Mutating a helical minibinder against a bacterial mRNA interferase

The target, an mRNA interferase from the candidate phyla of bacteria, had this sequence: MMNYKQFEIYQVNLNPTVGSEQRGIRPCVFIQSNIVSHLGHTTLVIPFTSKKTDKLYPYEVLVSASKDNGLSVDSKLKCNHIRVIDKQRVKEKIGILESKYWDQIFVALEAILDRWGNFR

The starting binder, 82 residues in three helices, had this one: SEEREEAEEFIPFLEERYEQLEILRELIEDFEAEGLSEKQRKLVERMKRKLEALKREIEDLLERIAAADEEEQIEIMDEAMS

Predicted complex (target, then binder):
Amino acid sequence: MMNYKQFEIYQVNLNPTVGSEQRGIRPCVFIQSNIVSHLGHTTLVIPFTSKKTDKLYPYEVLVSASKDNGLSVDSKLKCNHIRVIDKQRVKEKIGILESKYWDQIFVALEAILDRWGNFR
Amino acid sequence: SEEREEAEEFIPFLEERYEQLEILRELIEDFEAEGLSEKQRKLVERMKRKLEALKREIEDLLERIAAADEEEQIEIMDEAMS
């Protein structure tokens, strides 16, 4: 079984999806801790999007494309779309998210905890 | 009516929100098991307080909604969103 490391970036098949969930094969950063990531059949990911990078909500992180992270274009992490996925959805590794973004992810995750989020 | 349609959507929204909070709680517990820097510890403590408060509020809302008629459900939603 593949040994996925926290903050590694893989292409992940997100189909099928429901509602406003992100779709398709997309880069995703692995966020589950390394201590538990080898356990079970599922893991935690946050997907990237290259769309609308000129608008950044508090629960999003802007990431510049680089040789290290393997993104082809500047993209944003949509931390409000954190998901549990089956490891069978995981395709090839494309890179590793640089450490300068790690704290920003946690700040963005905290922003999800604002009362009621996006209901209205 | 628009209010009834909103109230009907509020329950699945609360349930989805609750599931998201459980995902975040699991992530936080994993990070605590790995060990936290001082900056991470302060952030995690703040996140845990917000998470627990929001979970309790959702649990209370779902309990109240389960006991309420349609008009009362609209009132519960309006109060929560104000």
């Amino acid at each position: 079984m593949m040994n996925y490391k926290q903050f590694e970036i893989y292409q992940v098949n997100l189909n099928p999806t429901v509602g406003s969930e992100q779709r398709g094969i997309r880069p995703c950063v692995f966020i589950q801790s390394n201590i538990v990531s080898h356990l079970g059949h599922t893991t935690l990911v946050i997907p990237f999007t290259s769309k609308k990078t000129d608008k950044l909500y508090p629960y999003e992180v802007l990431v510049s494309a680089s040789k290290d992270n393997g993104l082809s274009v500047d993209s944003k992490l949509k931390c409000n779309h954190i998901r549990v996925i089956d490891k069978q959805r995981v395709k090839e590794k494309i890179g590793i998210l640089e450490s300068k973004y790690w704290d920003q992810i946690f700040v963005a995750l905290e922003a999800i905890l604002d009362r009621w989020g996006n209901f209205r | 009516s628009e209010e009834r349609e909103e109230a009907e959507e509020f329950i699945p929204f609360l349930e989805e929100r609750y599931e998201q909070l459980e995902i975040l709680r699991e992530l936080i517990e994993d990070f605590e098991a790995e060990g936290l820097s001082e900056k991470q510890r302060k952030l995690v403590e703040r996140m845990k307080r917000k998470l627990e408060a929001l979970k309790r509020e959702i649990e209370d809302l779902l309990e109240r909604i389960a006991a309420a008629d349609e008009e009362e459900q609209i009132e519960i939603m309006d109060e929560a969103m104000s």

The site centred on a target helix carrying Phe106, Leu109, Glu110, Ile112, Leu113 and Asp114. On one side lay the target's Ile31, Leu44, Ile82 and Val84, and on the other a terminal loop bearing Arg115, Trp116, Phe119 and Arg120. The binder's first two helices ran across the site, and its third reached that loop. Every structure and every effect on binding described here came from computation, not experiment. Each mutant was made from the working design, the best so far, and compared with it.

The first mutant combined L43E and K50R, and interaction with the target was predicted to be disfavoured. In the binder's second helix, Leu43 had rested against target Phe106 and Glu110, while Lys50 had formed a salt bridge with Glu110 and leaned on Leu113. The mutant could not be placed reliably. Arginine keeps the positive charge, so I would suspect the new carboxylate beside Glu110, although the mutations were not separated.

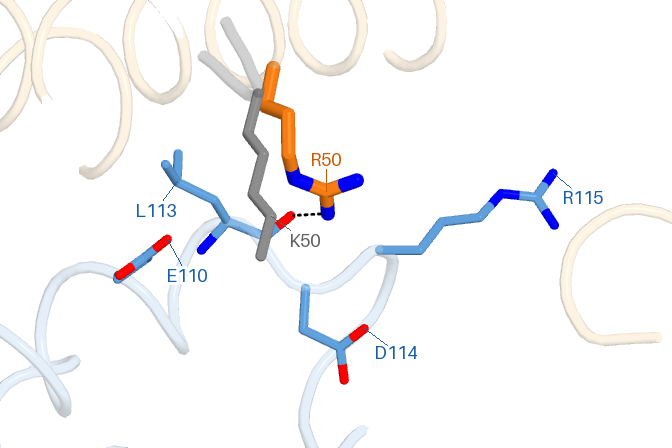
K50R near target Glu110, Leu113, Asp114 and Arg115, with the old side chain gray, the new one orange and target residues blue. These views use one predicted model apiece and draw its polar contacts as dashes; the text follows the consensus of the predictions, so the two can differ.

E57D left the modelled interaction neither stronger nor weaker. Glu57, further along the second helix, had paired with target Arg115 and lain against Trp116. The shorter aspartate lost the salt bridge and only grazed the tryptophan, suggesting that this ion pair contributed little. The starting sequence remained the working design.

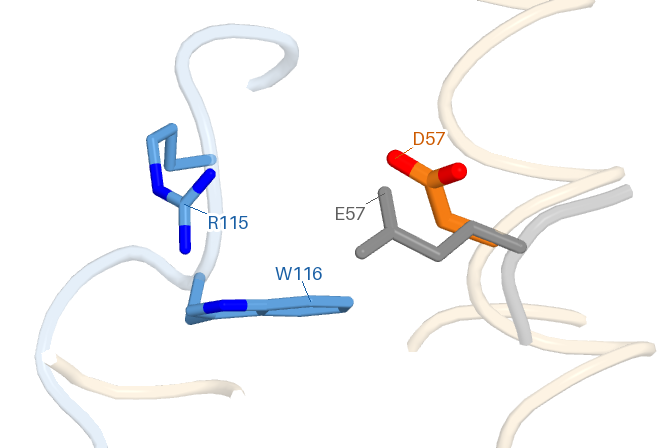
E57D beside target Arg115 and Trp116.

With L27I, the binder's predicted hold on the target was weaker. Leu27, in the first helix, had fitted against target Ile31 and Leu44, and no dependable binding mode emerged with isoleucine. The two are equally large and hydrophobic, so shape was the likely problem: isoleucine branches closer to the backbone and may not have filled the same space.

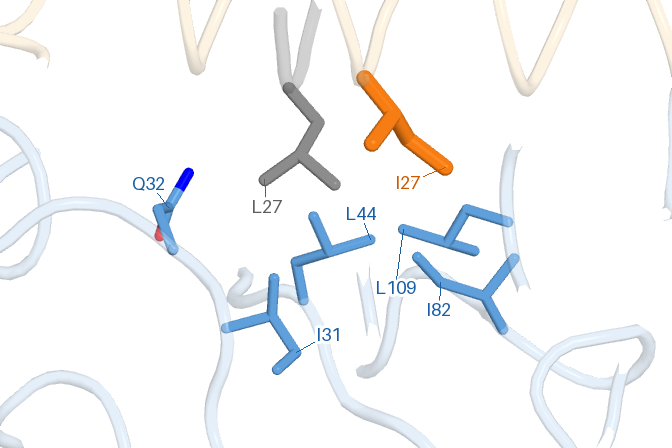
L27I among target Ile31, Gln32, Leu44, Ile82 and Leu109.

After L43M and D78S together, computed binding moved neither up nor down, and the pair was not kept. Met43 still met target Phe106 but no longer Glu110. In the third helix, Ser78 gave up the aspartate's salt bridge to target Arg120. Nearby, binder Met77 and Met81 lost contacts with the terminal loop while Phe10 and Phe13 gained some, so that end of the interface seemed able to rearrange at little cost.

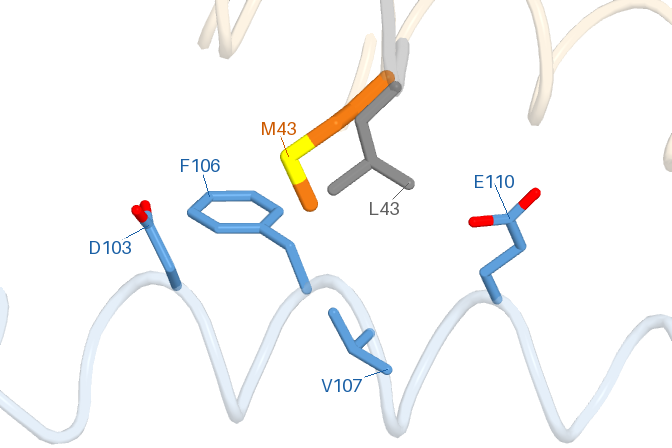
L43M near target Asp103, Phe106, Val107 and Glu110.

E9R was predicted to be neutral for binding and was left behind. Glu9, early in the first helix, had only brushed target Phe119. Arginine, whose long side chain suits an aromatic face, settled against the ring, as did binder Glu6, but the added contact brought no evident benefit.

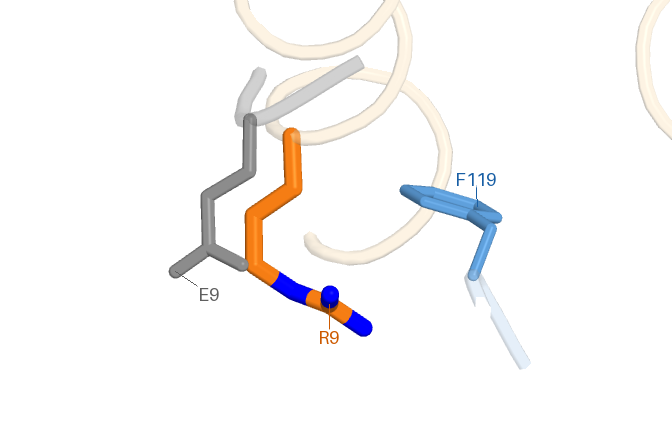
E9R beside target Phe119.

With E45D in place, the binder was expected to bind about as well as before, and the working design stood. Neither acid at this second-helix position made lasting contact with the target. Elsewhere, binder Phe13 picked up target Asn118 and binder Ile23 lost target Val84, apparently without net effect.

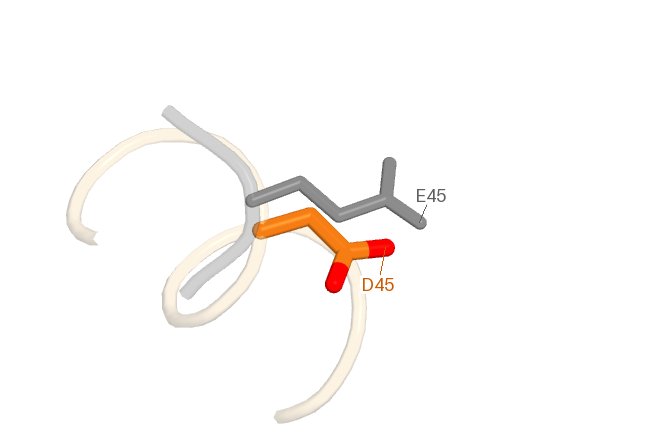
E45D, with no target residue close enough to be drawn.

Under F13D and L51K, the modelled interaction was strongly disfavoured. Phe13, in the first helix, had nestled against target Trp116 and Phe119, whereas Leu51, in the second, lay just within reach of Leu113. The mutant's position on the target was uncertain. Both mutations put charge in place of a hydrophobic side chain, which could have disturbed the interface or the binder's own packing, and either might have been responsible.

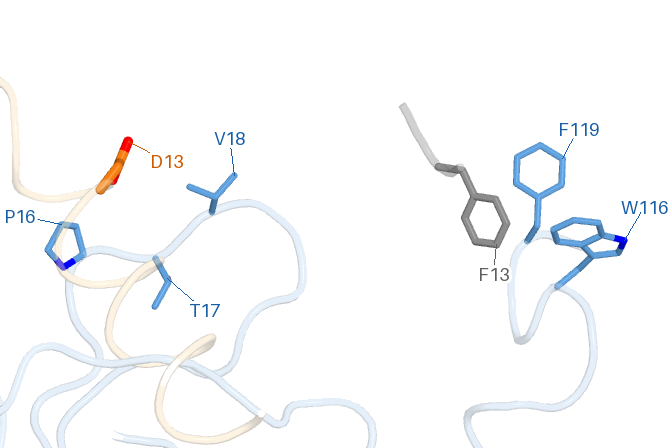
F13D, laid onto the earlier design's pose, near target Pro16, Thr17, Val18, Trp116 and Phe119.

M47F made the predicted interaction weaker than that of the working design. Met47 had reached from the second helix to target Leu109, Glu110 and Leu113, in the middle of the site. With phenylalanine, no trustworthy arrangement was found. Methionine can bend to follow a helix surface, and a broad, rigid ring probably could not.

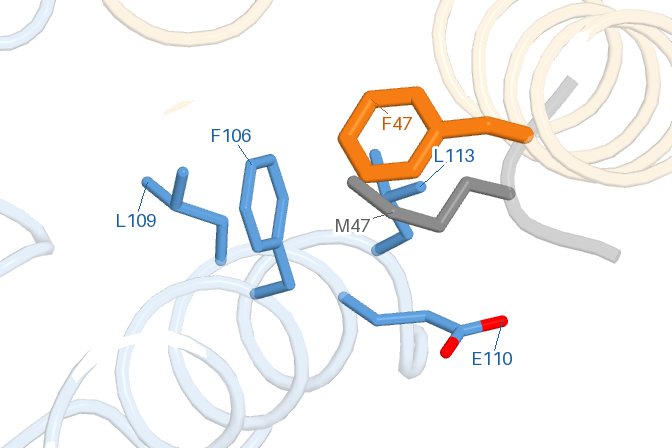
M47F facing target Phe106, Leu109, Glu110 and Leu113.

In the M81Q mutant, the computed hold on the target was essentially unchanged, and it was not adopted. Met81, near the binder's C terminus, had touched target Trp116, Phe119 and Arg120, and the more polar glutamine kept only Phe119. The salt bridge from binder Asp78 to Arg120 also disappeared, as did binder Met77's contact with Phe119. I took this as further evidence that the third helix contributed modestly.

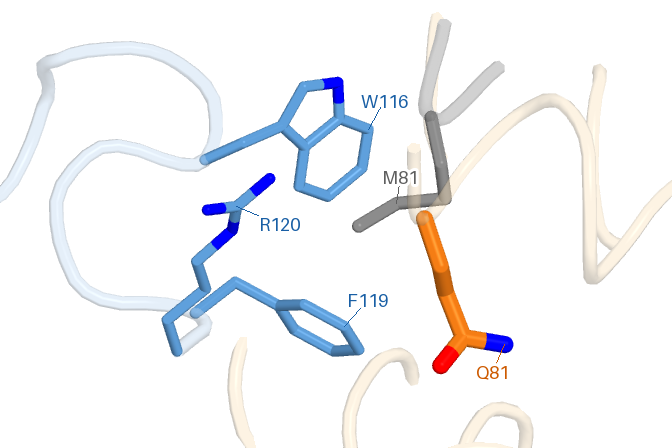
M81Q near target Trp116, Phe119 and Arg120.

Modelled binding moved downward after L24Y. Leu24, in the first helix, had sat against target Leu109 and Leu113, and the tyrosine mutant could not be docked with any certainty. A larger ring with a hydroxyl to satisfy was presumably a poor match for this close aliphatic packing.

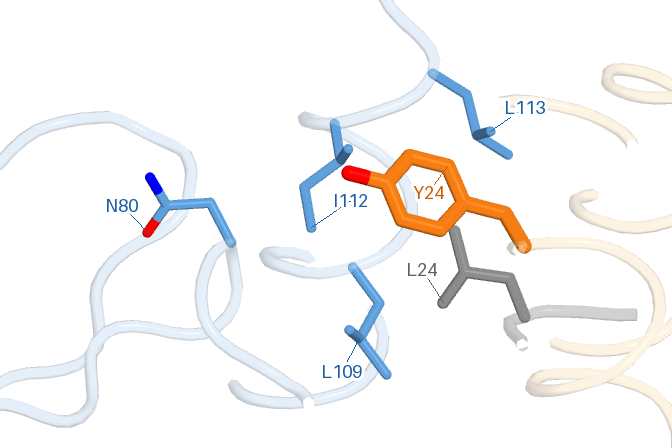
L24Y among target Asn80, Leu109, Ile112 and Leu113.

F31L was predicted to be beneficial for binding, and this mutant became the working design. Phe31, late in the first helix, had contacted target Gln6 and Phe106. Leucine kept only Phe106, and binder Arg17 lost its hydrogen bond to the backbone of target Asp114. Those losses did not explain the gain, though a smaller hydrophobic side chain may have sat more comfortably beside Phe106.

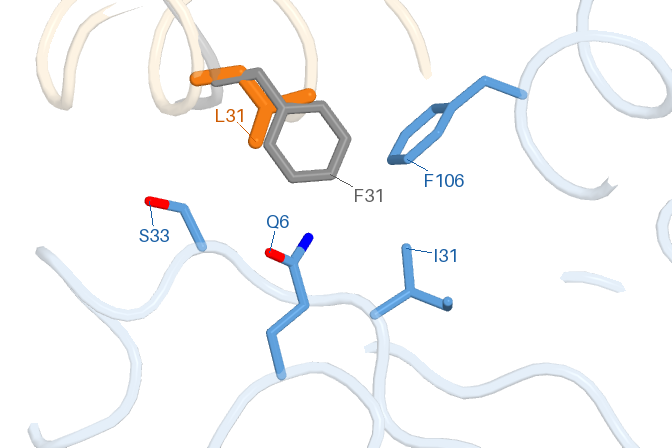
F31L near target Gln6, Ile31, Ser33 and Phe106.

With L21E and K50I added, the binder was expected to bind far worse. Leu21, in the first helix, had only skimmed target Leu113. Lys50, by this stage, lay along Glu110 and Leu113 and formed salt bridges to both Glu110 and Asp114. No convincing complex was obtained. Isoleucine could not pair with those acids, and the glutamate brought more negative charge near a hydrophobic patch, so both were reasonable suspects.

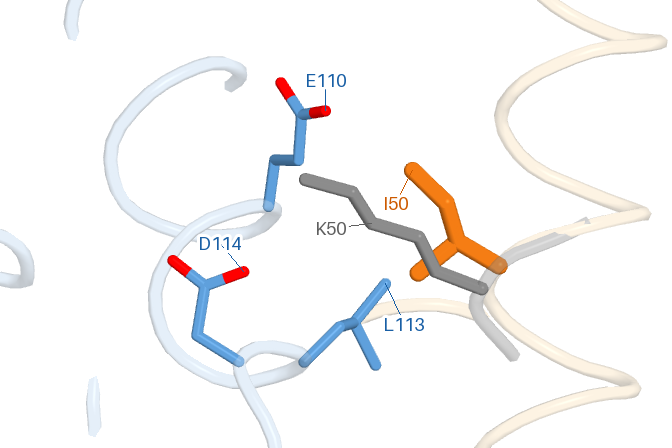
K50I, laid onto the earlier design's pose, beside target Glu110, Leu113 and Asp114.

Under A7V, the computed interaction was much the same, so the working design still carried F31L alone. Neither alanine nor valine at this early first-helix position engaged the target consistently, and the extra bulk seemed simply to be tolerated.

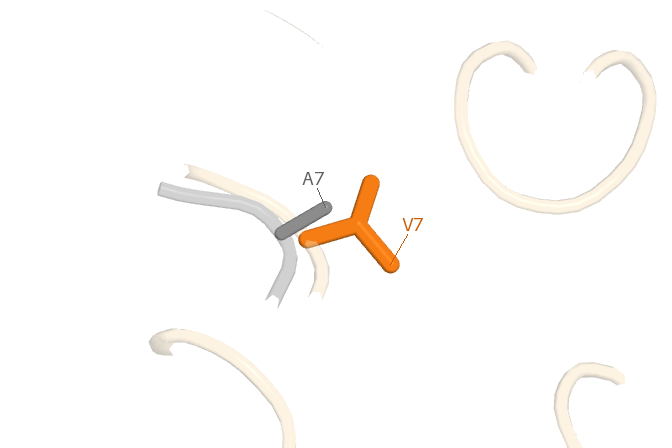
A7V, with no target residue near enough to appear.

L43I made the predicted interaction stronger and was carried forward alongside F31L. Isoleucine touched target Phe106 and Glu110 just as leucine had, but its surroundings changed. Binder Leu36 and Gln40 came against Phe106, and Gln40 hydrogen-bonded to target Asp103, while binder Ile23 lost target Leu44. Since methionine had brought no gain in the earlier pair, the branched shape may have mattered, letting the start of the second helix settle closer.

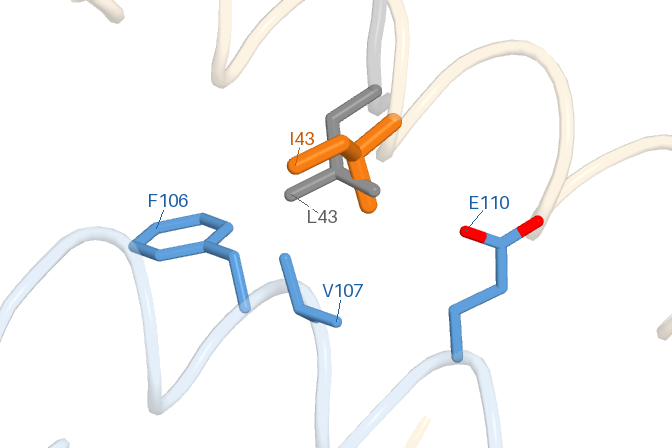
L43I against target Phe106, Val107 and Glu110.

With L51D and I58V, the binder's modelled hold was far weaker. In the second helix, Leu51 had been at the fringe of target Leu113, and Ile58 had rested on Trp116. The mutant found no well-defined position. Valine trims little, whereas aspartate is charged and poor in helices. Both mutants with a charge at position 51 had now fared very badly, hinting that Leu51 supported the binder's hydrophobic core, but each carried another mutation.

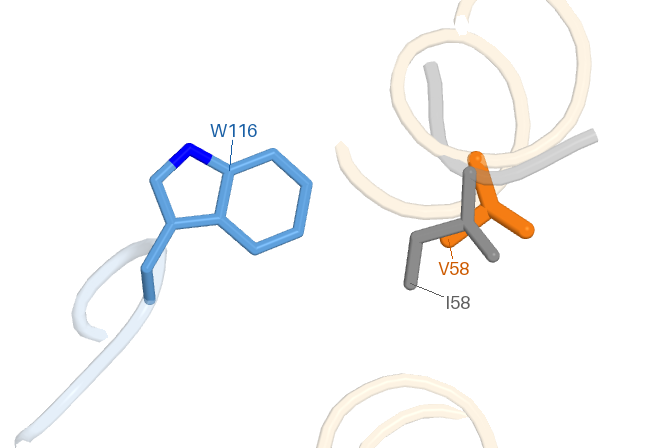
I58V, laid onto the earlier design's pose, beside target Trp116.

After F10E and E34G, computed binding moved upward, and both joined the working design. Phe10, in the first helix, had touched target Phe119, and glutamate made no persistent contact. Glu34, in the loop after that helix, had lain along target Ser33, Asn34 and Ile35 and hydrogen-bonded to Asn34; glycine merely grazed that stretch. Binder Arg17 gained target Phe119 and binder Asp30 gained target Gln32, while the salt bridges from binder Glu6 and Asp78 to Arg120 vanished. Glycine may have eased the turn, but the contacts did not clearly explain the improvement, and neither mutation could be credited alone.

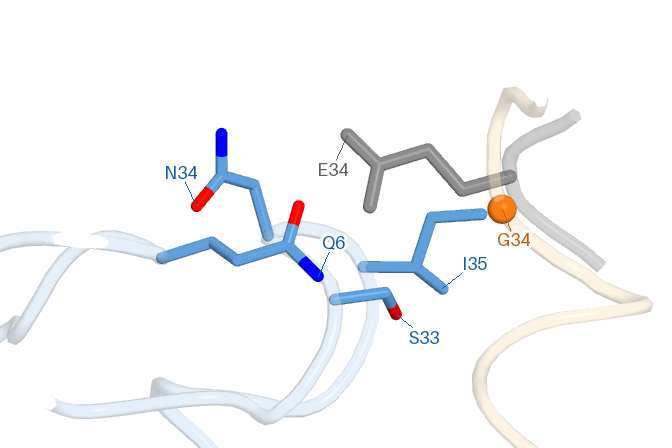
E34G near target Gln6, Ser33, Asn34 and Ile35.

M47I with L54M was predicted to be detrimental to binding and was not kept. In the second helix, Ile47 retained methionine's contacts with target Leu109, Glu110 and Leu113, and Met54 added Gly117 to leucine's Leu113 and Trp116. The first helix shifted its contacts, however: binder Gln20 and Leu21 gained Trp116, Leu14 lost it, and Arg17 lost both its packing and its backbone hydrogen bond with target Ile112. That rearrangement may have been the cost, whichever mutation caused it.

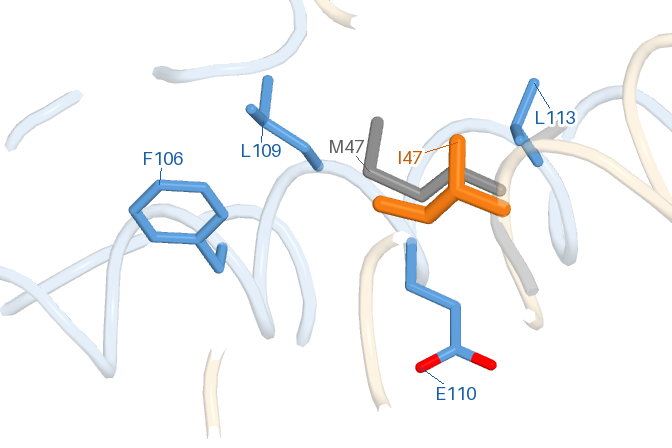
M47I facing target Phe106, Leu109, Glu110 and Leu113.

The best design overall carried F10E, F31L, E34G and L43I. It was predicted to bind far better than the start, through a confidently modelled interface, and its sequence was: SEEREEAEEEIPFLEERYEQLEILRELIEDLEAGGLSEKQRKIVERMKRKLEALKREIEDLLERIAAADEEEQIEIMDEAMS

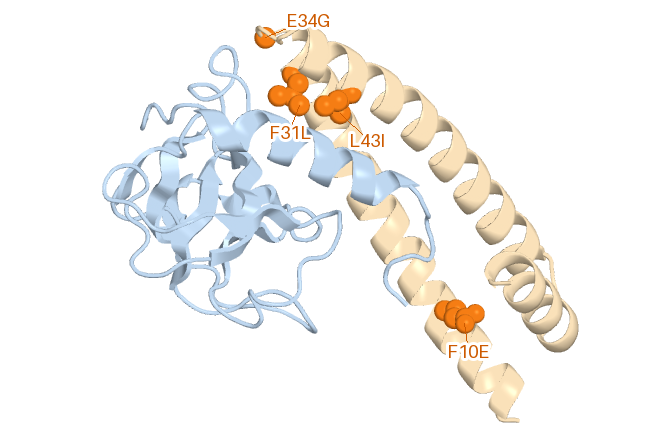
The whole final complex, with the target pale blue, the binder pale orange and side chains that differ from the start as orange spheres.

The predictions favoured a closely fitted, largely aliphatic binder surface. Leu24 and Met47 covered the target helix around Leu113, and Leu27 met target Ile31 and Leu44; aromatic rings at 24 or 47, and isoleucine at 27, were changes to avoid. Around target Phe106, the preferred residues were leucine at binder position 31 and isoleucine at 43, with Gln40 reaching target Asp103.

On evidence from paired mutations or contacts alone, the predictions also favoured keeping Lys50 opposite target Glu110 and Asp114, Arg17 on the backbone of target Ile112, and hydrophobic Leu14 and Leu54 against target Trp116. Mutants that put charge at binder positions 13, 21, 43 or 51 all fared worse in the modelling. Salt bridges to target Arg115 and Arg120 appeared dispensable, and the rim tolerated lost contacts, including glutamate at binder position 10 together with glycine at 34.